# A minibinder against an Actinomycetota translational machinery protein

The starting design is a 65-residue minibinder that rests its first and third helices on a translational machinery protein from Actinomycetota.

Target sequence: MNITGNLVVAAVTHSDTRIWATDAQRGEKPEVVARPNAEHVHHHVRESEVNHGHESNRFEGPYLEGIAAVLEPAGQILLVGHGKGKSNSMLRLIQHLERHHPKTAAKIVAALDVNVPALTEPQILAAAREWYDDHKNG

Starting design: QPPMSLSQFFLELVRLFRRAGSSPEQRKRLKREMQRMLREYERNGAGDDPEDAEEAEELLEEFFQ

The two are predicted to dock like this:
Amino acid sequence: MNITGNLVVAAVTHSDTRIWATDAQRGEKPEVVARPNAEHVHHHVRESEVNHGHESNRFEGPYLEGIAAVLEPAGQILLVGHGKGKSNSMLRLIQHLERHHPKTAAKIVAALDVNVPALTEPQILAAAREWYDDHKNG
Amino acid sequence: QPPMSLSQFFLELVRLFRRAGSSPEQRKRLKREMQRMLREYERNGAGDDPEDAEEAEELLEEFFQ
């Protein structure tokens, strides 16, 4: 998958984030960043001190940093996420990138409230391409 | 419903804060203003999920810490 310098779509959920270049060919797999779970966290957690922290806050930092690492080389970023429901991981990602990764955050062209669990990967990509076409020339 | 999504509105608010000055008093005033703006956005966005709006307010508070 060619993320470098391209427009990418990041479909953000609580448990994982899937990232495609919008020029992805049929059958091309997304990059997937999974939220760490408690059984595996001790192998790759460096520091987990969060002021609001219980176990869920410990996993969030590594998850968001993992997303940031994948997004860093992108040229433009379209975030799509939960349109309805509970904890909004897309808002947390926005806050994290703007605070800690401002160069990457500056590449975010929009954040769309999309009910990702109700859509297939082709539907997510189609919605992203349609949004970009509608706003690229306007 | 408002012309932009809650997530897009939140992005614009956080960007505004990032460009603001660094004095603790200015950050405090901006925090209160942005919380007010978010509450007005929620009021005008009837039909949005109130849990998402409440989390957005909490995240703004954390962000300004």

Helix 1 lies between a target helix carrying L91, I94 and E98 and a target strand carrying A110, A111 and D113. Helix 3 meets the target's N88, R92, Q95 and R99. All structures and effects described here are computed predictions and may not reflect real binding.

Each design is built from the best one so far, called the parent sequence, and compared with it. Residues belong to the binder unless identified as the target's.

## The edges of the interface

Does the S7P design hold onto the target as well as the starting design? Yes, about as well in the prediction, so the parent sequence stays. Serine, early in helix 1, hydrogen-bonds to target D113 and touches target A111. Proline gives up that bond but rests against target M90, A111 and D113, apparently an even trade.

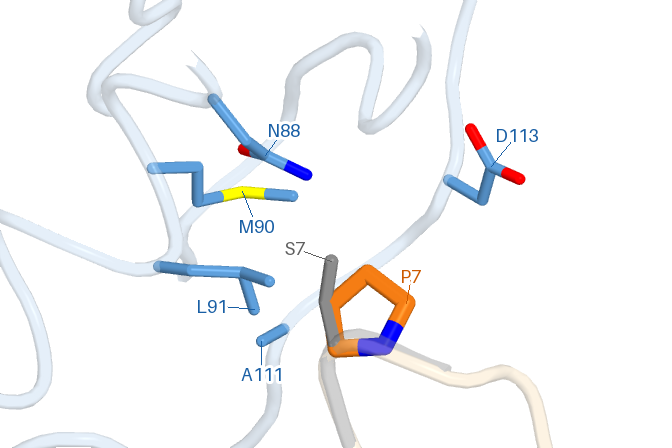
S7P beside target M90, A111 and D113, with the old side chain gray, the new one orange and target residues blue. These views use one predicted model apiece and draw its polar contacts as dashes; the text counts only contacts that most of the models share.

Does the design with Y41F and D48K bind less well than the parent sequence? No, it is predicted to bind better, and both replacements are kept. Neither position, in helix 2 and the following loop, makes lasting contact before or after. The benefit may be indirect: D49, D52 and E55 gain contacts with the target's K84–G85 loop, while L6 and S7 lose hydrogen bonds to target D113. Neither replacement can be credited alone.

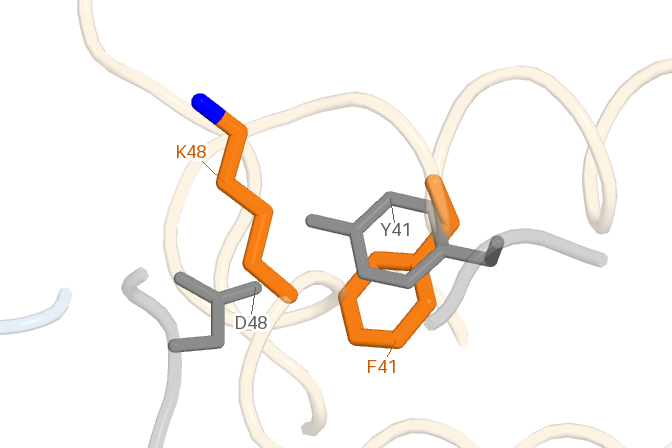
Y41F and D48K, with no target residue near enough to draw.

True or false: the design with V14N and D49Y binds about as well as the parent sequence? False; its predicted binding is worse. Asparagine touches target E98 from helix 1, as valine does. Tyrosine lies against target G83 and K84 but cannot keep aspartate's salt bridge to that lysine, and D52 loses its bond to target G85. The lost charge pair is a plausible cause, though V14N may contribute.

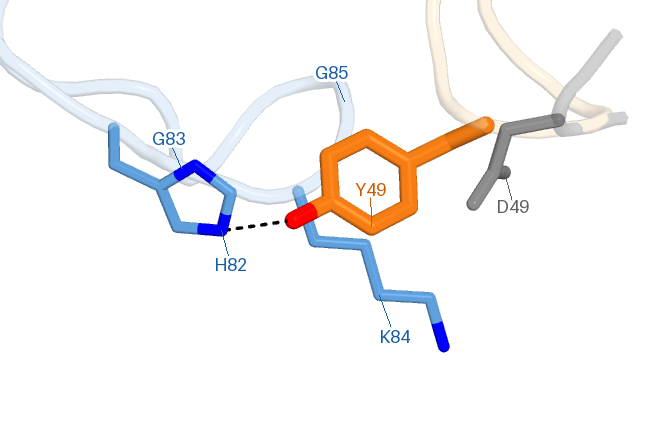
D49Y beside target G83, K84 and G85.

## The middle and end of helix 1

With L11M and R18P, does the binder still hold on as well as before? No, it is expected to hold far less well, and has no reliable placement on the target. In the parent sequence, L11 nestles against target I94, I108 and A110, and R18 forms a salt bridge with target E98. Proline removes that charge and tends to disrupt helices, while methionine may fit differently. Either could be responsible.

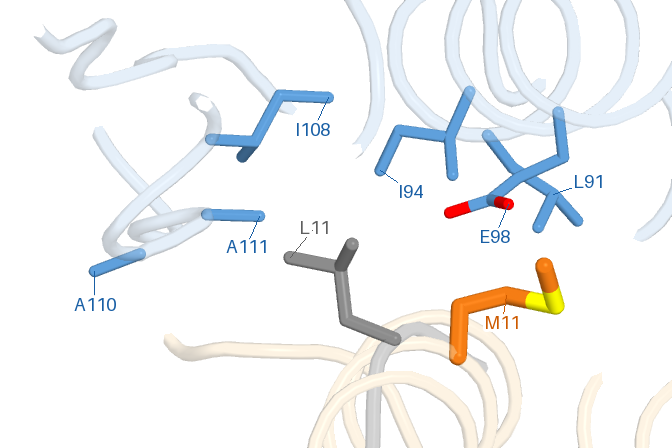
L11M overlaid on the parent's pose, near target I94, I108 and A110.

## Helix 2 and the start of helix 3

Does the E40D design bind less well than the parent sequence? Yes, less well in the prediction. Neither acid has a steady target contact from this helix 2 site, yet D49, E55 and E58 lose contacts with the target's K84–K86 loop. Aspartate suits helices less than glutamate does, so it may subtly alter the binder's shape.

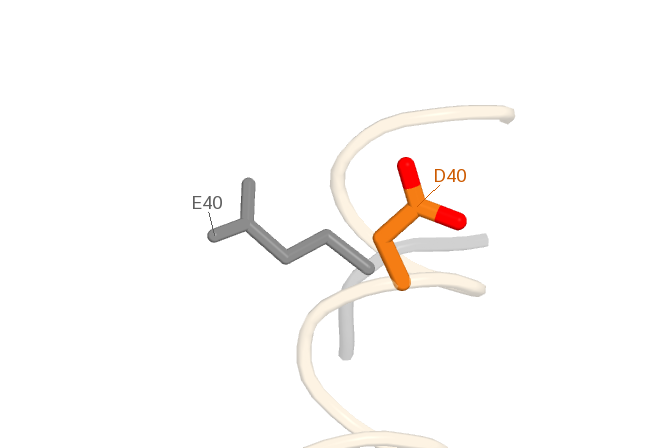
E40D, with the parent overlaid on the new pose and no target residue close enough to show.

Is it true that E51A leaves binding about the same? No, modelled binding is weaker. Glutamate, in helix 3, only grazes target K84 and G85, and alanine makes no lasting contact. D49, D52 and E55 lose contacts with that loop, although helix 1 gains some elsewhere. The negative charge may help keep this region near the target's lysines.

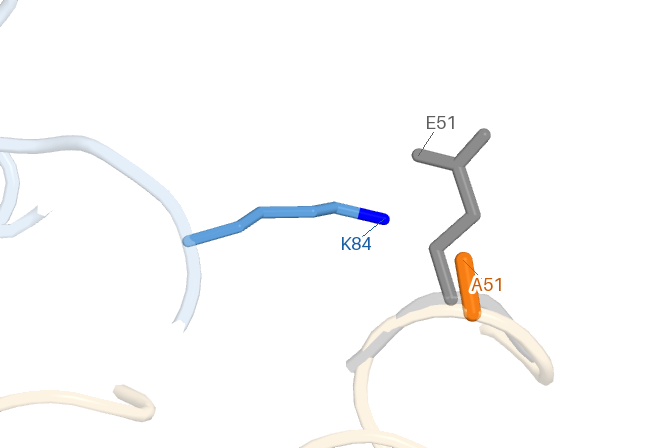
E51A near target K84, with the parent overlaid on the new pose.

## The binding face of helix 1

Does the design with Q8L and F10H keep the parent sequence's hold? No, its predicted hold is far weaker, with no dependable bound arrangement. Leucine's side chain cannot reproduce the hydrogen bond from Q8 to the backbone of target A111. Histidine is smaller and more polar than F10, which covers target L91, I94 and Q95. Either change could explain the loss.

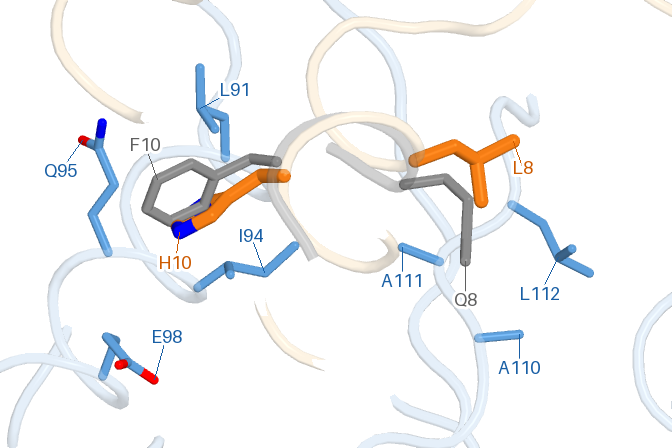
Q8L and F10H beside target L91, I94, Q95 and A111.

Do S7P and F10M together weaken binding? Yes, greatly in the prediction, which leaves the binder's position uncertain. In this parent sequence, S7 hydrogen-bonds to target N88 and the backbone of target L91. Proline lacks its hydroxyl, and methionine lacks the broad ring that F10 lays on the target helix. The earlier tolerance of S7P casts suspicion on F10M, but that involves a different parent.

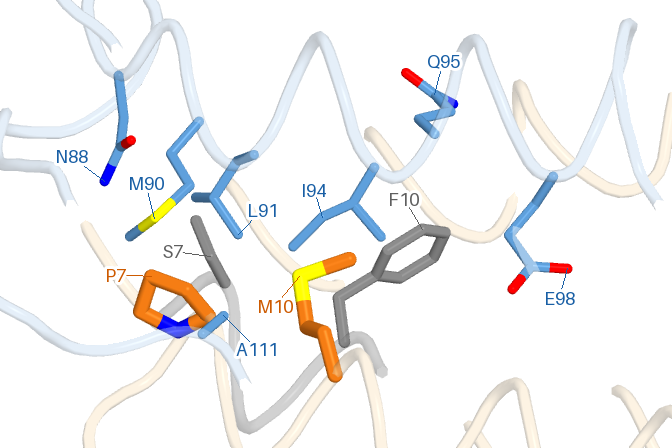
S7P and F10M near target N88, M90, L91 and I94.

True or false: the R18L design and the parent sequence bind about equally? False; computed binding is far worse, and no clear binding mode emerges. Leucine is comfortable in a helix but cannot pair with the negative charge of target E98, which points to the lost salt bridge.

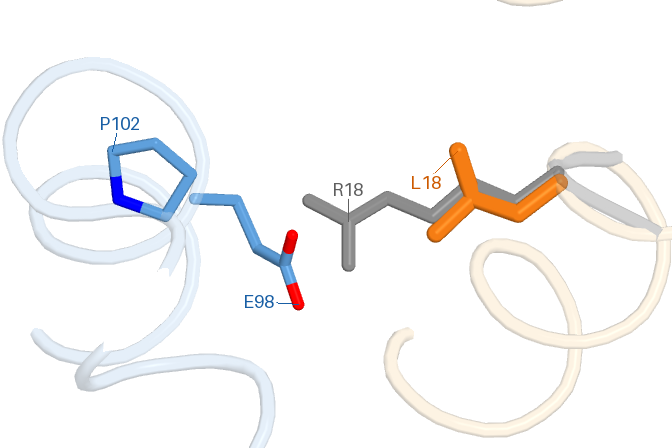
R18L overlaid on the parent's pose, near target E98 and P102.

Does the R18A design hold on as well as the parent sequence? No, it is predicted to hold far less well, again without a reliable placement. Small, helix-friendly alanine is unlikely to clash. Like leucine and proline here, it lacks arginine's positive charge, strengthening the inference that target E98 needs a partner.

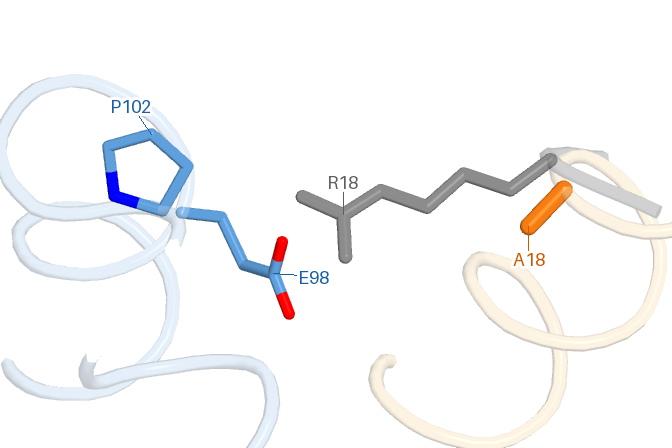
R18A overlaid on the parent's pose, beside target E98 and P102.

Does the L11I design bind less well? No, it is expected to bind better, and it becomes the parent sequence. Both side chains touch target I94 and A110, but isoleucine exchanges target I108 for target A111. Branching closer to the backbone may better fit this hydrophobic space between the target's helix and strand.

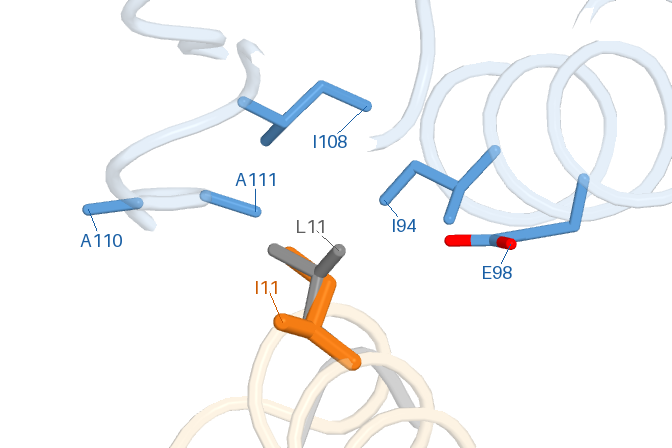
L11I among target I94, I108, A110 and A111.

## Helix 1 and the contacts with the target's lysine loop

Is it true that S7P with D49I binds about as well as the parent sequence? No, predicted binding is far worse, with no trustworthy bound position. S7 touches target M90 and hydrogen-bonds to the backbone of target L91, while D49 pairs with target K84. The replacements remove both the hydroxyl and the charge, and this design alone cannot separate their effects.

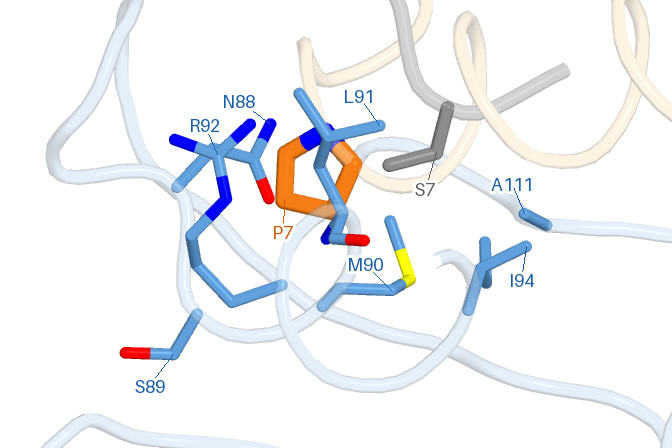
S7P overlaid on the parent's pose, near target N88, M90 and L91.

With V14M and D49N, does the binder hold on as before? No, its modelled hold is far weaker and its placement unclear. Methionine is longer than valine and may crowd target E98. Asparagine keeps aspartate's size but loses the charge that attracts target K84. All the replacements of D49 remove that charge, though each comes with another change.

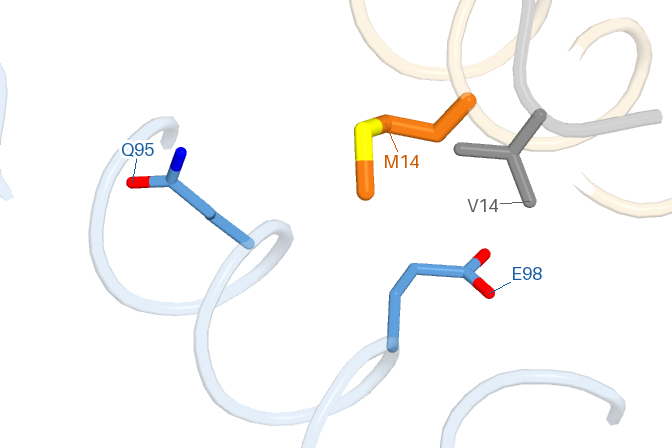
V14M beside target Q95 and E98.

Does the I11F design bind less well than the parent sequence? Yes, far less well in the prediction. Phenylalanine keeps isoleucine's contacts with target A110 and A111 and reaches target I108 and V109, but leaves target I94. S5 and S7 also lose their hydrogen bonds to the target backbone. The ring seems too bulky for helix 1 to sit closely.

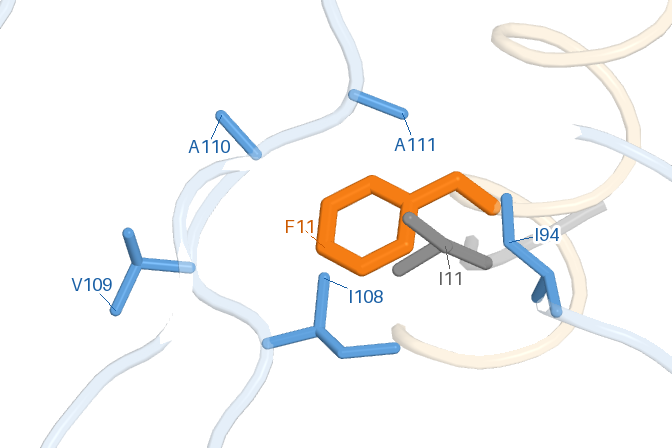
I11F among target I94, I108, V109, A110 and A111.

True or false: D52Q makes little difference to binding? False; binding is expected to be far worse, with no convincing arrangement on the target. D52, in helix 3, hydrogen-bonds to the backbone of target G85. Glutamine is longer and neutral, so it may suit neither that bond's geometry nor the flanking target lysines.

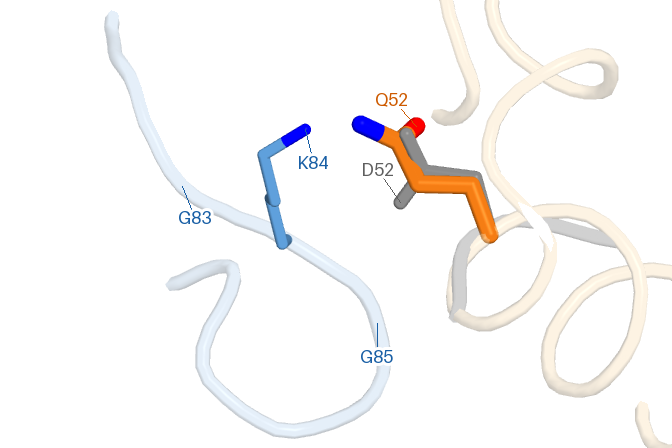
D52Q overlaid on the parent's pose, near target G83, K84 and G85.

## The entrance to helix 1

Does S7P alone, made in the current parent sequence, preserve its hold? Yes, and the predicted hold is even better, so the replacement is kept. Proline gives up serine's hydrogen bond to target L91 and fits against target N88, M90 and L91, although E55 loses salt bridges and L59 leaves target Q95.

A helix's first turn accommodates proline well, and the replacements kept earlier may position its ring better than in the starting design. This result also implicates D49I in the poor showing of S7P with D49I, which has the same parent.

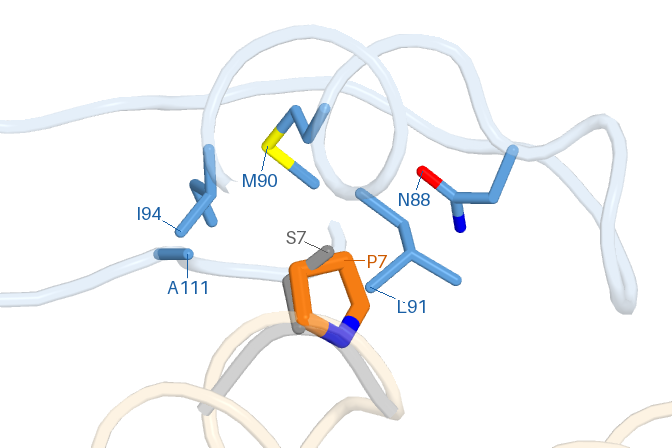
S7P beside target N88, M90 and L91.

Does the S5P design bind less well than the parent sequence? Yes, it is predicted to bind far less well. Serine, in the loop before helix 1, hydrogen-bonds to the backbone of target A111, whereas proline makes no lasting contact. The binder shifts and R15 loses its bond to target V109, suggesting that S5 helps align the helix with the target strand.

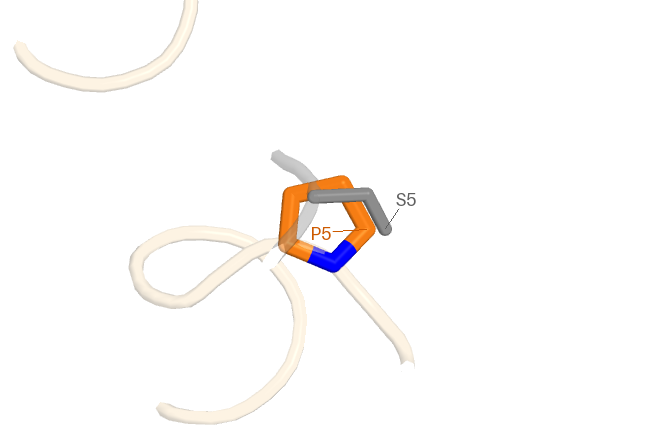
S5P, with the parent overlaid on the new pose and no target residue near enough to draw.

## The whole interface

The best design carries S7P, L11I, Y41F and D48K, and is predicted to bind far better than the starting design.

Final sequence: QPPMSLPQFFIELVRLFRRAGSSPEQRKRLKREMQRMLREFERNGAGKDPEDAEEAEELLEEFFQ

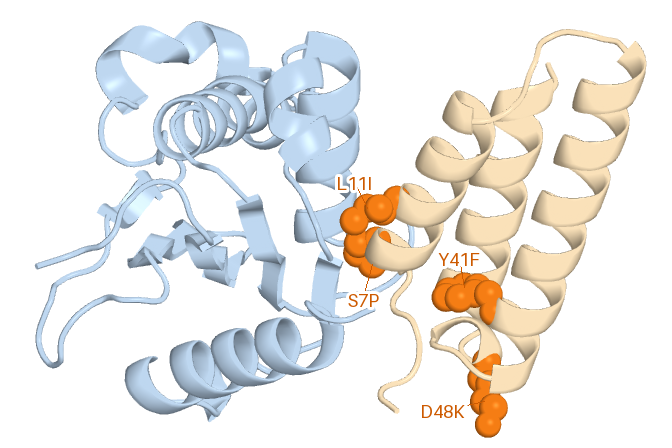
The final complex, with the target pale blue, the binder pale orange and side chains that differ from the start as orange spheres.

What does this target want from a binder? The predictions favor a closely fitted hydrophobic face on helix 1, with P7, F10 and I11 covering target M90, L91, I94 and A110. Around it, they favor polar residues that bond to the target backbone, as S5, Q8 and R15 do, and an arginine at position 18 opposite target E98. The target's K84–K86 loop appears to prefer acidic partners, notably the short aspartate at position 52 and probably D49.

The predictions argue against an aromatic ring at position 11, proline at position 5, and losing the charge at positions 18, 51, 52 or, less certainly, 49. They also favor care away from the interface, where glutamate does better than aspartate at position 40, and F41 with K48 helps without any steady target contact.